# Antibody variants against a Bacillales Cro/C1-type HTH protein

The target is a Cro/C1-type HTH DNA-binding domain-containing protein from Bacillales, and the sequence shown may be just one domain of it.

Target sequence: MKYELGRCLLNERLMESGKSAEWLAKDLLIKPERIYDFIENKRVMPLKIAISIADSIGCDVGALYELIPNEYELKGE

Starting antibody Fv, heavy and light chains: VH: QVQLVQSGAEVKKPGASVKVSCKASGYTFIYLAIHWVRQAPGQGLEWMGYINRHNGATKYNEKFKGKATMTSDTSASTAYMELSSLRSDDTAVYYCARGQGKAYYFKYWGQGTTVTVSS VL: DIVMTQSPSTLSASVGDRVTITCKASQSVYKLLAWYQQKPGKAPKLLISDASKLHSGVPSRFSGSGSGTEFTLTISSLQPDDFATYFCQQNVNTPLTFGQGTKLEIK

Predicted structure:
């Protein structure tokens, strides 16, 4: 893998677009709890959902996560 | 063991600059951001921003843009924060900090660097 | 900016007491809330992340709860080592913001 996914940036993208997590859940016809799970880093977005989210809020799909080059080691933790 | 060691206390006059260092020891995580947090005397904690040491990318709290400049030296495992045009209200303890893994809650803290600005 | 407001600002208590500190966010931070302990002259120490996750080396008498905009830190039986200042911190959005602190003092 070229990149590891870092912190989820969905809430920052929502605030920049003037939209709420609840609006997004309604727009995608999913329960708000799924959006909360992504924001809280409890689940990584499946590709289909990430593409739909990016389309709904008008951002690049790659902007939904911080990207960490995969040659990192997250040691000592 | 991961440890963040900061440079020593500084006493400066108004208008001067100061550069605080934060060296990671024991284990180097160049791809995790180093954050800077300030605490004025008797006050709470203020997040100032971060630097990603691997590419030099920064994010600043808007309050500190123009005041603080964050840089890094990857070969020395050291992050730096320079404060310019010092004023008496810049007197504070300045901490560097790092998260556990990817998250922006701080398990690892430097010991703090006291910067005192007085005439 | 997300404003974090703690209550009370100062709390007087005795060894053995159960104490509760409250943190309120100006908008939802979901569960992305951490608690720190700070003693004079020392850096903050991480106690709890993700609202309720107790970190290793932190005594089990500490617990956290809450989500959205309201959170609590509870110390079930106060010990002498627990007299300190406590801060909450949200990490959902930059700028990261801290509560103003709660000083826990000996009664």
């Amino acid at each position: 893998m070229k990149y590891e996914l870092g912190r989820c940036l969905l809430n920052e993208r929502l605030m920049e677009s003037g939209k709420s997590a609840e609006w997004l859940a309604k727009d995608l016809l999913i329960k708000p709890e799924r959006i909360y799970d992504f924001i809280e880093n409890k689940r990584v977005m499946p590709l289909k959902i990430a593409i739909s989210i990016a389309d709904s809020i008008g951002c690049d799909v790659g902007a939904l996560y911080e990207l960490i080059p995969n040659e990192y080691e997250l040691k000592g933790e | 063991q991961v440890q963040l060691v900061q440079s020593g206390a500084e006493v400066k006059k108004p208008g001067a600059s100061v550069k605080v260092s934060c060296k990671a020891s024991g284990y180097t995580f160049i791809y995790l951001a180093i954050h800077w947090v300030r605490q004025a005397p008797g006050q709470g904690l203020e997040w100032m921003g971060y630097i990603n040491r691997h590419n030099g990318a920064t994010k600043y709290n808007e309050k500190f843009k123009g005041k603080a400049t964050m840089t890094s030296d990857t070969s020395a495992s050291t992050a730096y924060m320079e404060l310019s045009s010092l004023r008496s209200d810049d007197t504070a303890v300045y901490y560097c900090a790092r998260g556990q893994g990817k998250a922006y809650y701080f398990k690892y803290w430097g010991q703090g660097t006291t910067v005192t600005v007085s005439s | 900016d997300i404003v974090m407001t703690q209550s009370p600002s100062t709390l007087s208590a005795s060894v053995g007491d159960r104490v509760t500190i409250t943190c309120k966010a100006s908008q939802s931070v979901y569960k992305l809330l951490a608690w720190y302990q700070q003693k004079p002259g020392k850096a903050p120490k991480l106690l709890i992340s993700d609202a309720s996750k107790l970190h290793s080396g932190v005594p089990s008498r500490f617990s956290g709860s809450g989500s959205g905009t309201e959170f609590t830190l509870t110390i079930s039986s106060l010990q002498p080592d627990d007299f300190a200042t406590y801060f909450c911190q949200q990490n959902v959005n930059t700028p990261l913001t801290f509560g103003q602190g709660t000083k826990l003092e000996i009664k």

The site spans helices and strands. The light chain lies mainly against the helical part, around target N11, E12, I39 and E40. The heavy chain meets the strands at target E4 to R7 and E66 to P69, along with the loop that follows. Numbering is sequential along each chain and follows no antibody scheme.

All structures and outcomes here are computed predictions, and real binding may differ. Each variant is compared with the parent sequence, meaning the best design up to that point.

## 1. Heavy K102M and light T94W

Q: What happens when heavy K102M is combined with light T94W?

A: The pair is predicted to be deleterious. In the parent sequence, heavy K102 in CDR-H3 hydrogen-bonds to the backbone of target L5, while light T94 in CDR-L3 bonds to target E12 through both backbone and side chain. The variant cannot be placed reliably, but losing either the amine or the hydroxyl could be responsible.

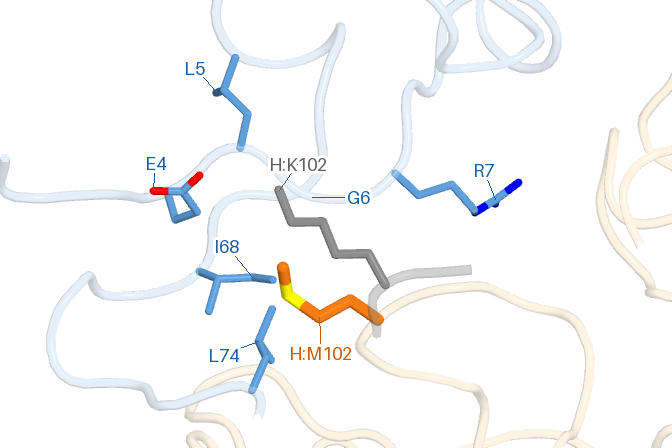
Heavy K102M is overlaid on the parent pose near target L5 and G6, with the old side chain gray, the new one orange and target residues blue. Here and below, any dashes link polar atoms that lie close in one sampled model; the text follows the consensus of the predictions, so the two can differ.

## 2. Heavy Y31D

Q: How does heavy Y31D fare in CDR-H1?

A: It gives a poorer predicted binder, with no dependable pose. The tyrosine rests against target I68 and E71. Aspartate removes that ring and would bring a negative charge near target E71, so lost packing and repulsion are both plausible causes.

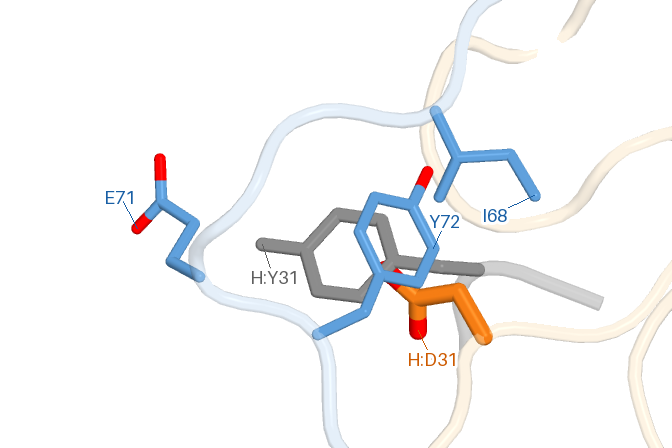
Heavy Y31D is overlaid on the parent pose beside target I68, E71 and Y72.

## 3. Heavy R98Y/Y104E

Q: What does heavy R98Y/Y104E do in CDR-H3?

A: The predicted effect is deleterious. Heavy R98 has no steady partner on the target, but heavy Y104 lies against target R7 and hydrogen-bonds to target E66. A glutamate there might repel that acid, although the new arrangement is uncertain and neither replacement is tested alone.

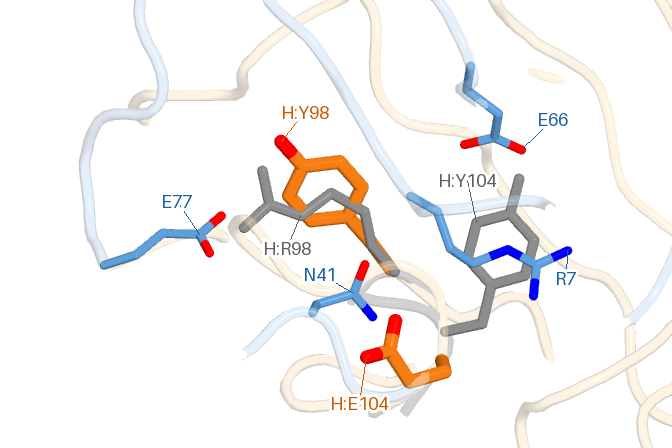
Heavy R98Y/Y104E is overlaid on the parent pose with target R7, N41 and E66.

## 4. Heavy F29M/L32F

Q: What follows from heavy F29M/L32F in CDR-H1?

A: This variant is a poorer predicted binder. Heavy F29 only grazes target E77, heavy L32 makes no consistent contact, and the variant has no clear placement. The contacts do not explain the result, though a change in loop shape might.

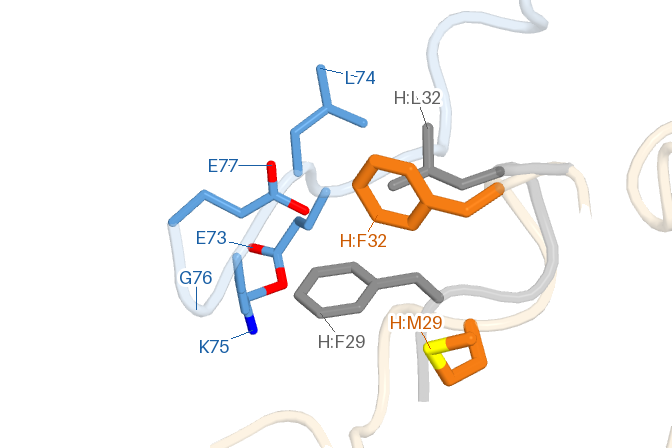
Heavy F29M/L32F is overlaid on the parent pose near target E73 to E77.

## 5. Light N93R

Q: What is the effect of light N93R in CDR-L3?

A: This replacement is predicted to be deleterious. The asparagine hydrogen-bonds to target N11 and sits against target E12. Arginine's contacts are unresolved, but the result suggests that a short, well-placed amide matters more here than a charge opposite to the nearby glutamate.

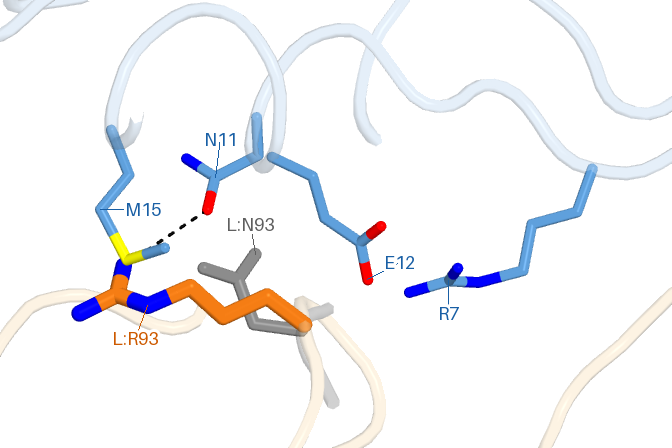
Light N93R is shown with target N11, E12 and M15.

## 6. Light K31Y/V92N

Q: How does light K31Y/V92N compare with the parent sequence?

A: It is a poorer predicted binder. Light K31 in CDR-L1 leans on target E40 and bonds to it through its own backbone. Light V92 in CDR-L3 touches target N11 and makes a backbone hydrogen bond to target R7. New side chains could in principle preserve both bonds, so altered packing or loop shape may be the cause, but there is no trustworthy pose to check.

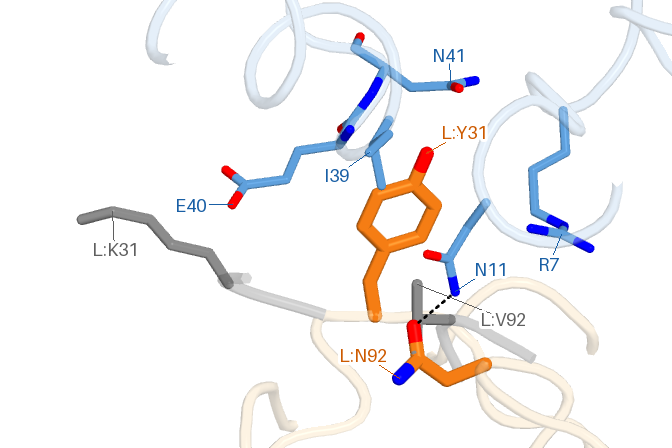
Light K31Y/V92N is shown with target R7, N11 and E40.

## 7. Light N91Y

Q: What does light N91Y do in CDR-L3?

A: It is predicted to be neutral, and the parent sequence stays unchanged. Asparagine and tyrosine both merely brush target R7, while light Y30 loses its contact with target A21. This marginal position appears to have room for a ring without profiting from it.

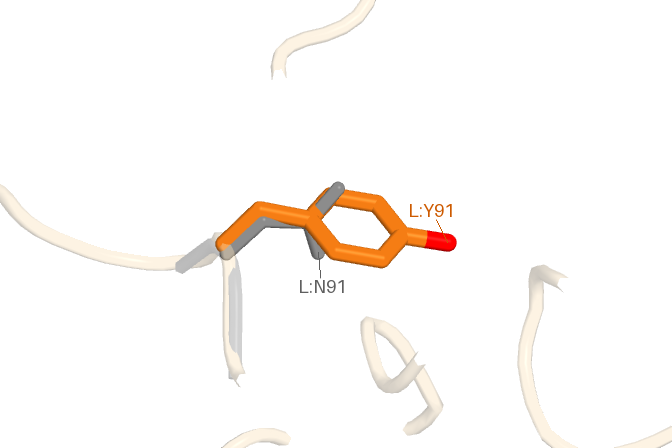
Light N91Y is shown with no target residue near enough to draw.

## 8. Heavy Y31M and light N93L

Q: What comes of pairing heavy Y31M with light N93L?

A: Together they are predicted to be deleterious. Methionine replaces the ring that meets target I68 and E71, and leucine cannot reproduce the asparagine's hydrogen bond to target N11. Either loss could matter, and the variant's own contacts remain uncertain.

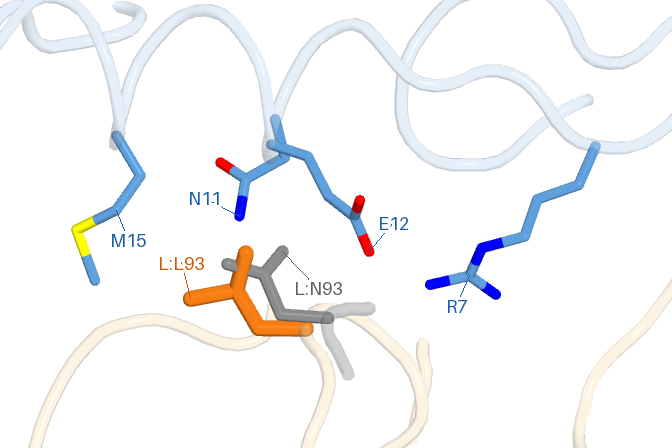
Light N93L is shown beside target N11, E12 and M15.

## 9. Heavy Y31L and light L32F

Q: How do heavy Y31L and light L32F fare together?

A: The result is a poorer predicted binder without a settled pose. Light L32 in CDR-L1 fits against target I39 and E40, where phenylalanine may be too bulky. Leucine at heavy position 31 may also cover target I68 and E71 less well than tyrosine.

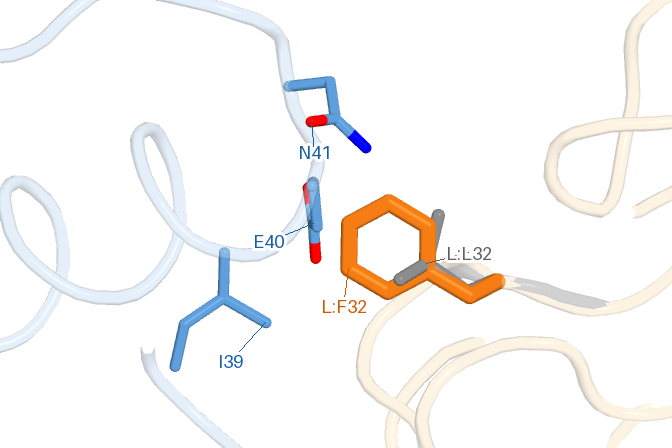
Light L32F is overlaid on the parent pose beside target I39, E40 and N41.

## 10. Heavy Y27F/Y104P

Q: What happens with heavy Y27F/Y104P?

A: The combination is predicted to be deleterious. Heavy Y27 in CDR-H1 has no lasting target contact, whereas heavy Y104 engages target R7 and E66. Proline removes the aromatic ring and hydroxyl and constrains the backbone. That makes it the likelier cause, though it is not isolated and the new geometry is unclear.

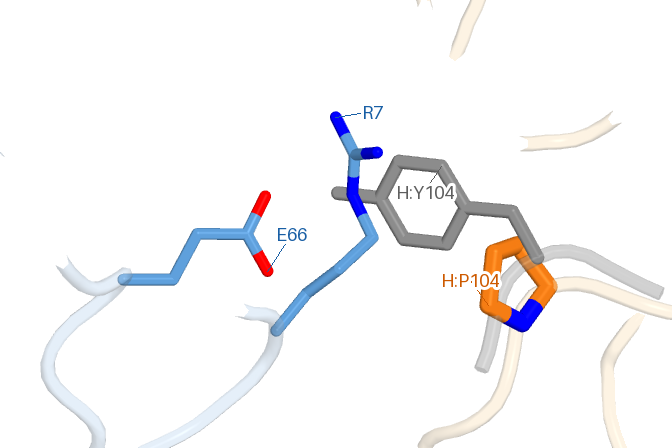
Heavy Y104P is overlaid on the parent pose with target R7 and E66.

## 11. Heavy Y31R and light N91Y

Q: What results from heavy Y31R with light N91Y?

A: This variant is a better predicted binder, and both replacements enter the parent sequence. Heavy R31 keeps the tyrosine's contact with target E71, gives up target I68 and forms a salt bridge with target E4. Light Y91 makes no steady contact and is neutral alone in variant 7. The gain therefore probably comes from arginine, whose charge complements this acidic patch.

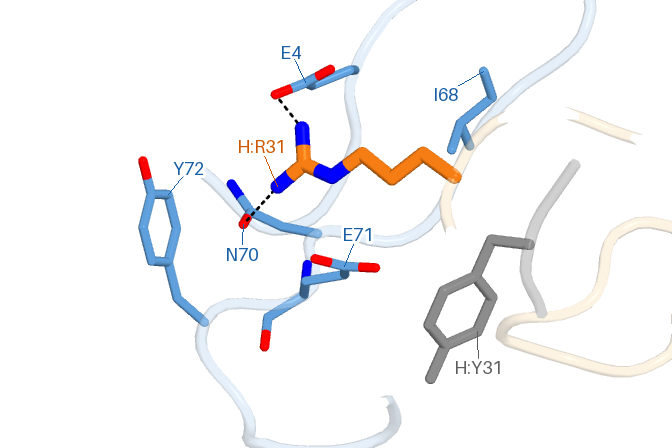
Heavy Y31R is shown with target E4, I68 and E71.

## 12. Light T94K

Q: How does light T94K affect the design?

A: It is predicted to be strongly deleterious. Threonine holds target E12 with both backbone and side-chain hydrogen bonds. Lysine offers a complementary charge but yields no reliable pose, which suggests that this glutamate is better served by the close geometry of a small hydroxyl side chain.

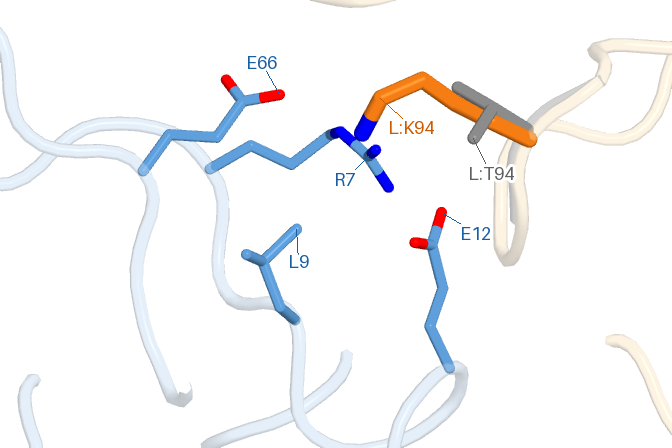
Light T94K is overlaid on the parent pose near target R7, E12 and E66.

## 13. Heavy R31K/R53P

Q: What is the outcome of heavy R31K/R53P?

A: The pair is predicted to be beneficial and is carried forward. Heavy K31 loses arginine's contacts with target E4 and E71 and only skims target P69 and Y72. Heavy position 53, in CDR-H2, has no stable contact before or after, but neighbouring heavy H54 regains the packing against target P69 that it has in the starting design. Heavy K102 loses its bond to the target L5 backbone.

Proline may favor a useful loop shape, though the replacements cannot be credited separately. The salt bridge appears dispensable in this setting.

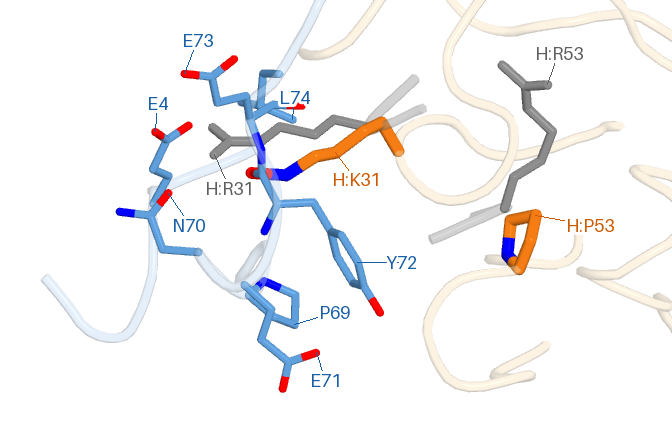
Heavy R31K/R53P is shown with target E4, P69, E71 and Y72.

## 14. Heavy K102S/Y108H

Q: What does heavy K102S/Y108H do in CDR-H3?

A: It produces a far poorer predicted binder that cannot be positioned with confidence. Heavy K102 now just rests on target G6, and heavy Y108 has no regular target contact. These modest contacts do not account for so large a drop, which may involve lost charge or altered loop support.

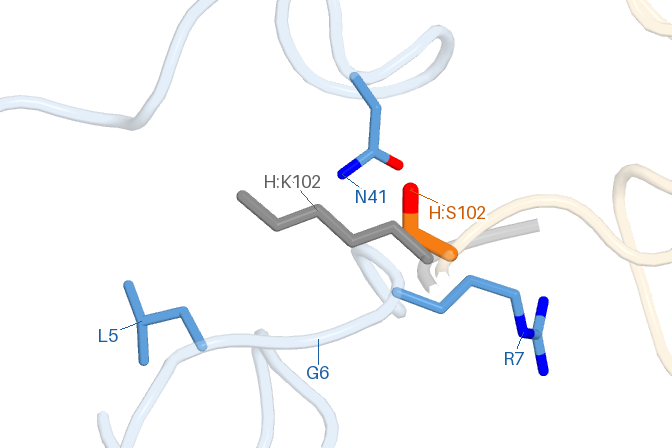
Heavy K102S is shown near target L5, G6, R7 and N41.

## 15. Heavy K31S and light K31S

Q: What if heavy K31S and light K31S are made together?

A: The predicted effect is strongly deleterious, and the new contacts are undetermined. The heavy lysine makes only glancing contacts, while the light one lies against target E40 and bonds to it through its own backbone. The serines remove reach and positive charge beside an acidic surface, a plausible cost on either chain.

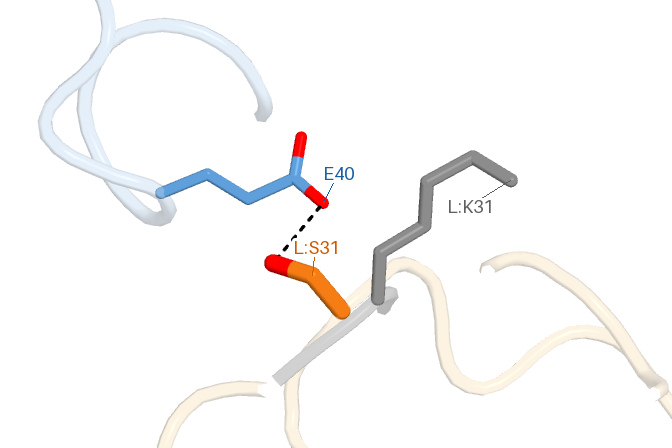
Light K31S is shown beside target E40.

## 16. Heavy G101R

Q: How does heavy G101R fare in CDR-H3?

A: It is predicted to be beneficial and joins the parent sequence. Glycine has no persistent target contact. Arginine lies along target E4 and I68, hydrogen-bonds to the backbone of target L5, and pairs its own backbone with that of target R7. Heavy K102 shifts from target G6 to N41, and heavy Y50 loses a hydrogen bond to target E66.

Arginine combines a long surface for packing with a hydrogen-bonding tip, and its fit along the strands seems to outweigh the losses.

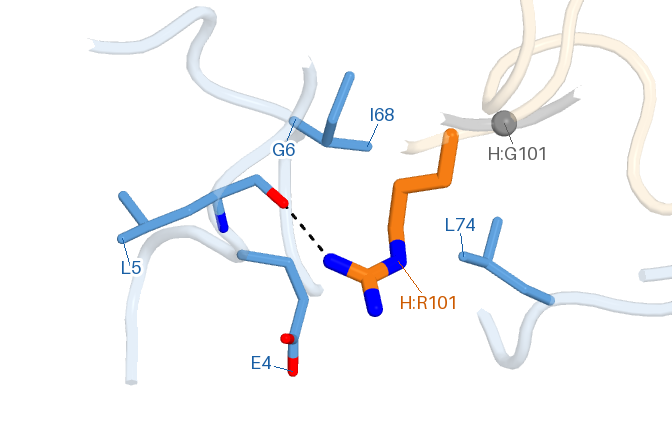
Heavy G101R is shown with target E4, L5, G6 and I68.

## 17. Heavy K102T and light L32S

Q: What happens when heavy K102T accompanies light L32S?

A: The variant is a much poorer predicted binder. Heavy K102 sits against target N41 and bonds to it through its own backbone, while light L32 covers target I39 and E40. Shorter polar side chains probably sacrifice packing, but no credible pose emerges and their separate effects are unknown.

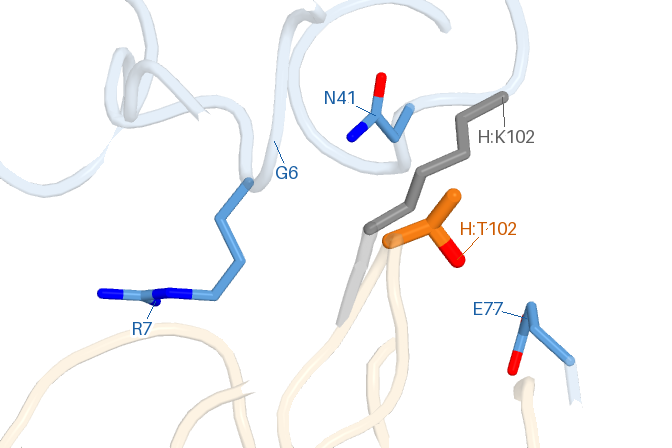
Heavy K102T is overlaid on the parent pose near target G6, R7 and N41.

## The best design and what the predictions favor

Variant 16 ranks highest, carrying heavy Y31K/R53P/G101R and light N91Y relative to the start. It is a far better predicted binder than the starting design, and its interface is modelled with moderate confidence.

Final sequence: VH: QVQLVQSGAEVKKPGASVKVSCKASGYTFIKLAIHWVRQAPGQGLEWMGYINPHNGATKYNEKFKGKATMTSDTSASTAYMELSSLRSDDTAVYYCARGQRKAYYFKYWGQGTTVTVSS VL: DIVMTQSPSTLSASVGDRVTITCKASQSVYKLLAWYQQKPGKAPKLLISDASKLHSGVPSRFSGSGSGTEFTLTISSLQPDDFATYFCQQYVNTPLTFGQGTKLEIK

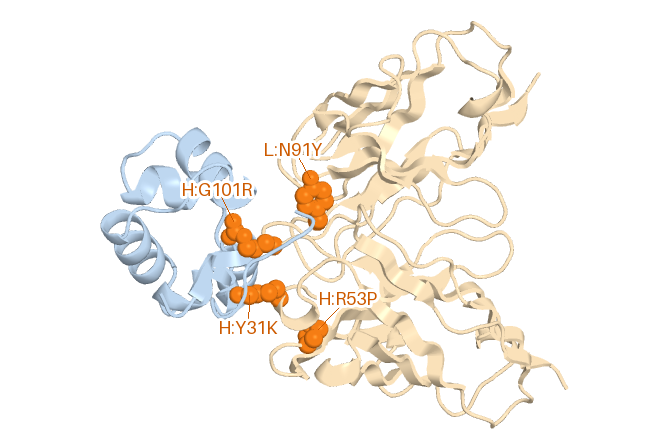
The final complex shows the target in pale blue and the binder in pale orange, with side chains that differ from the start as orange spheres.

Along the target's strands, the predictions favor arginine at heavy 101 to engage the backbone of target L5 and R7, and tyrosine at heavy 104 against target R7 and E66. Heavy K102 meets target N41, heavy H54 meets target P69, and heavy I30 meets target Y72. The higher-ranked designs also have a basic residue at heavy 31, and the best pairs lysine there with proline at heavy 53.

On the helices, they favor keeping the light chain's contacts. The aromatic light Y30, never replaced here, spans target N11, A21, Y36, I39 and E40. Light K31 and L32 supply a long basic side chain and a medium aliphatic one around target E40, and light V92 rests on target N11. Small polar side chains at light N93 and T94 hydrogen-bond to target N11 and E12.

The predictions argue against aspartate at heavy 31 and against long basic residues at light 93 or 94. Paired replacements also caution, less directly, against giving up heavy K102, heavy Y104, light K31 or light L32. Positive charge appears to suit this acidic site where it has room, provided it does not displace a short, well-fitted hydrogen bond.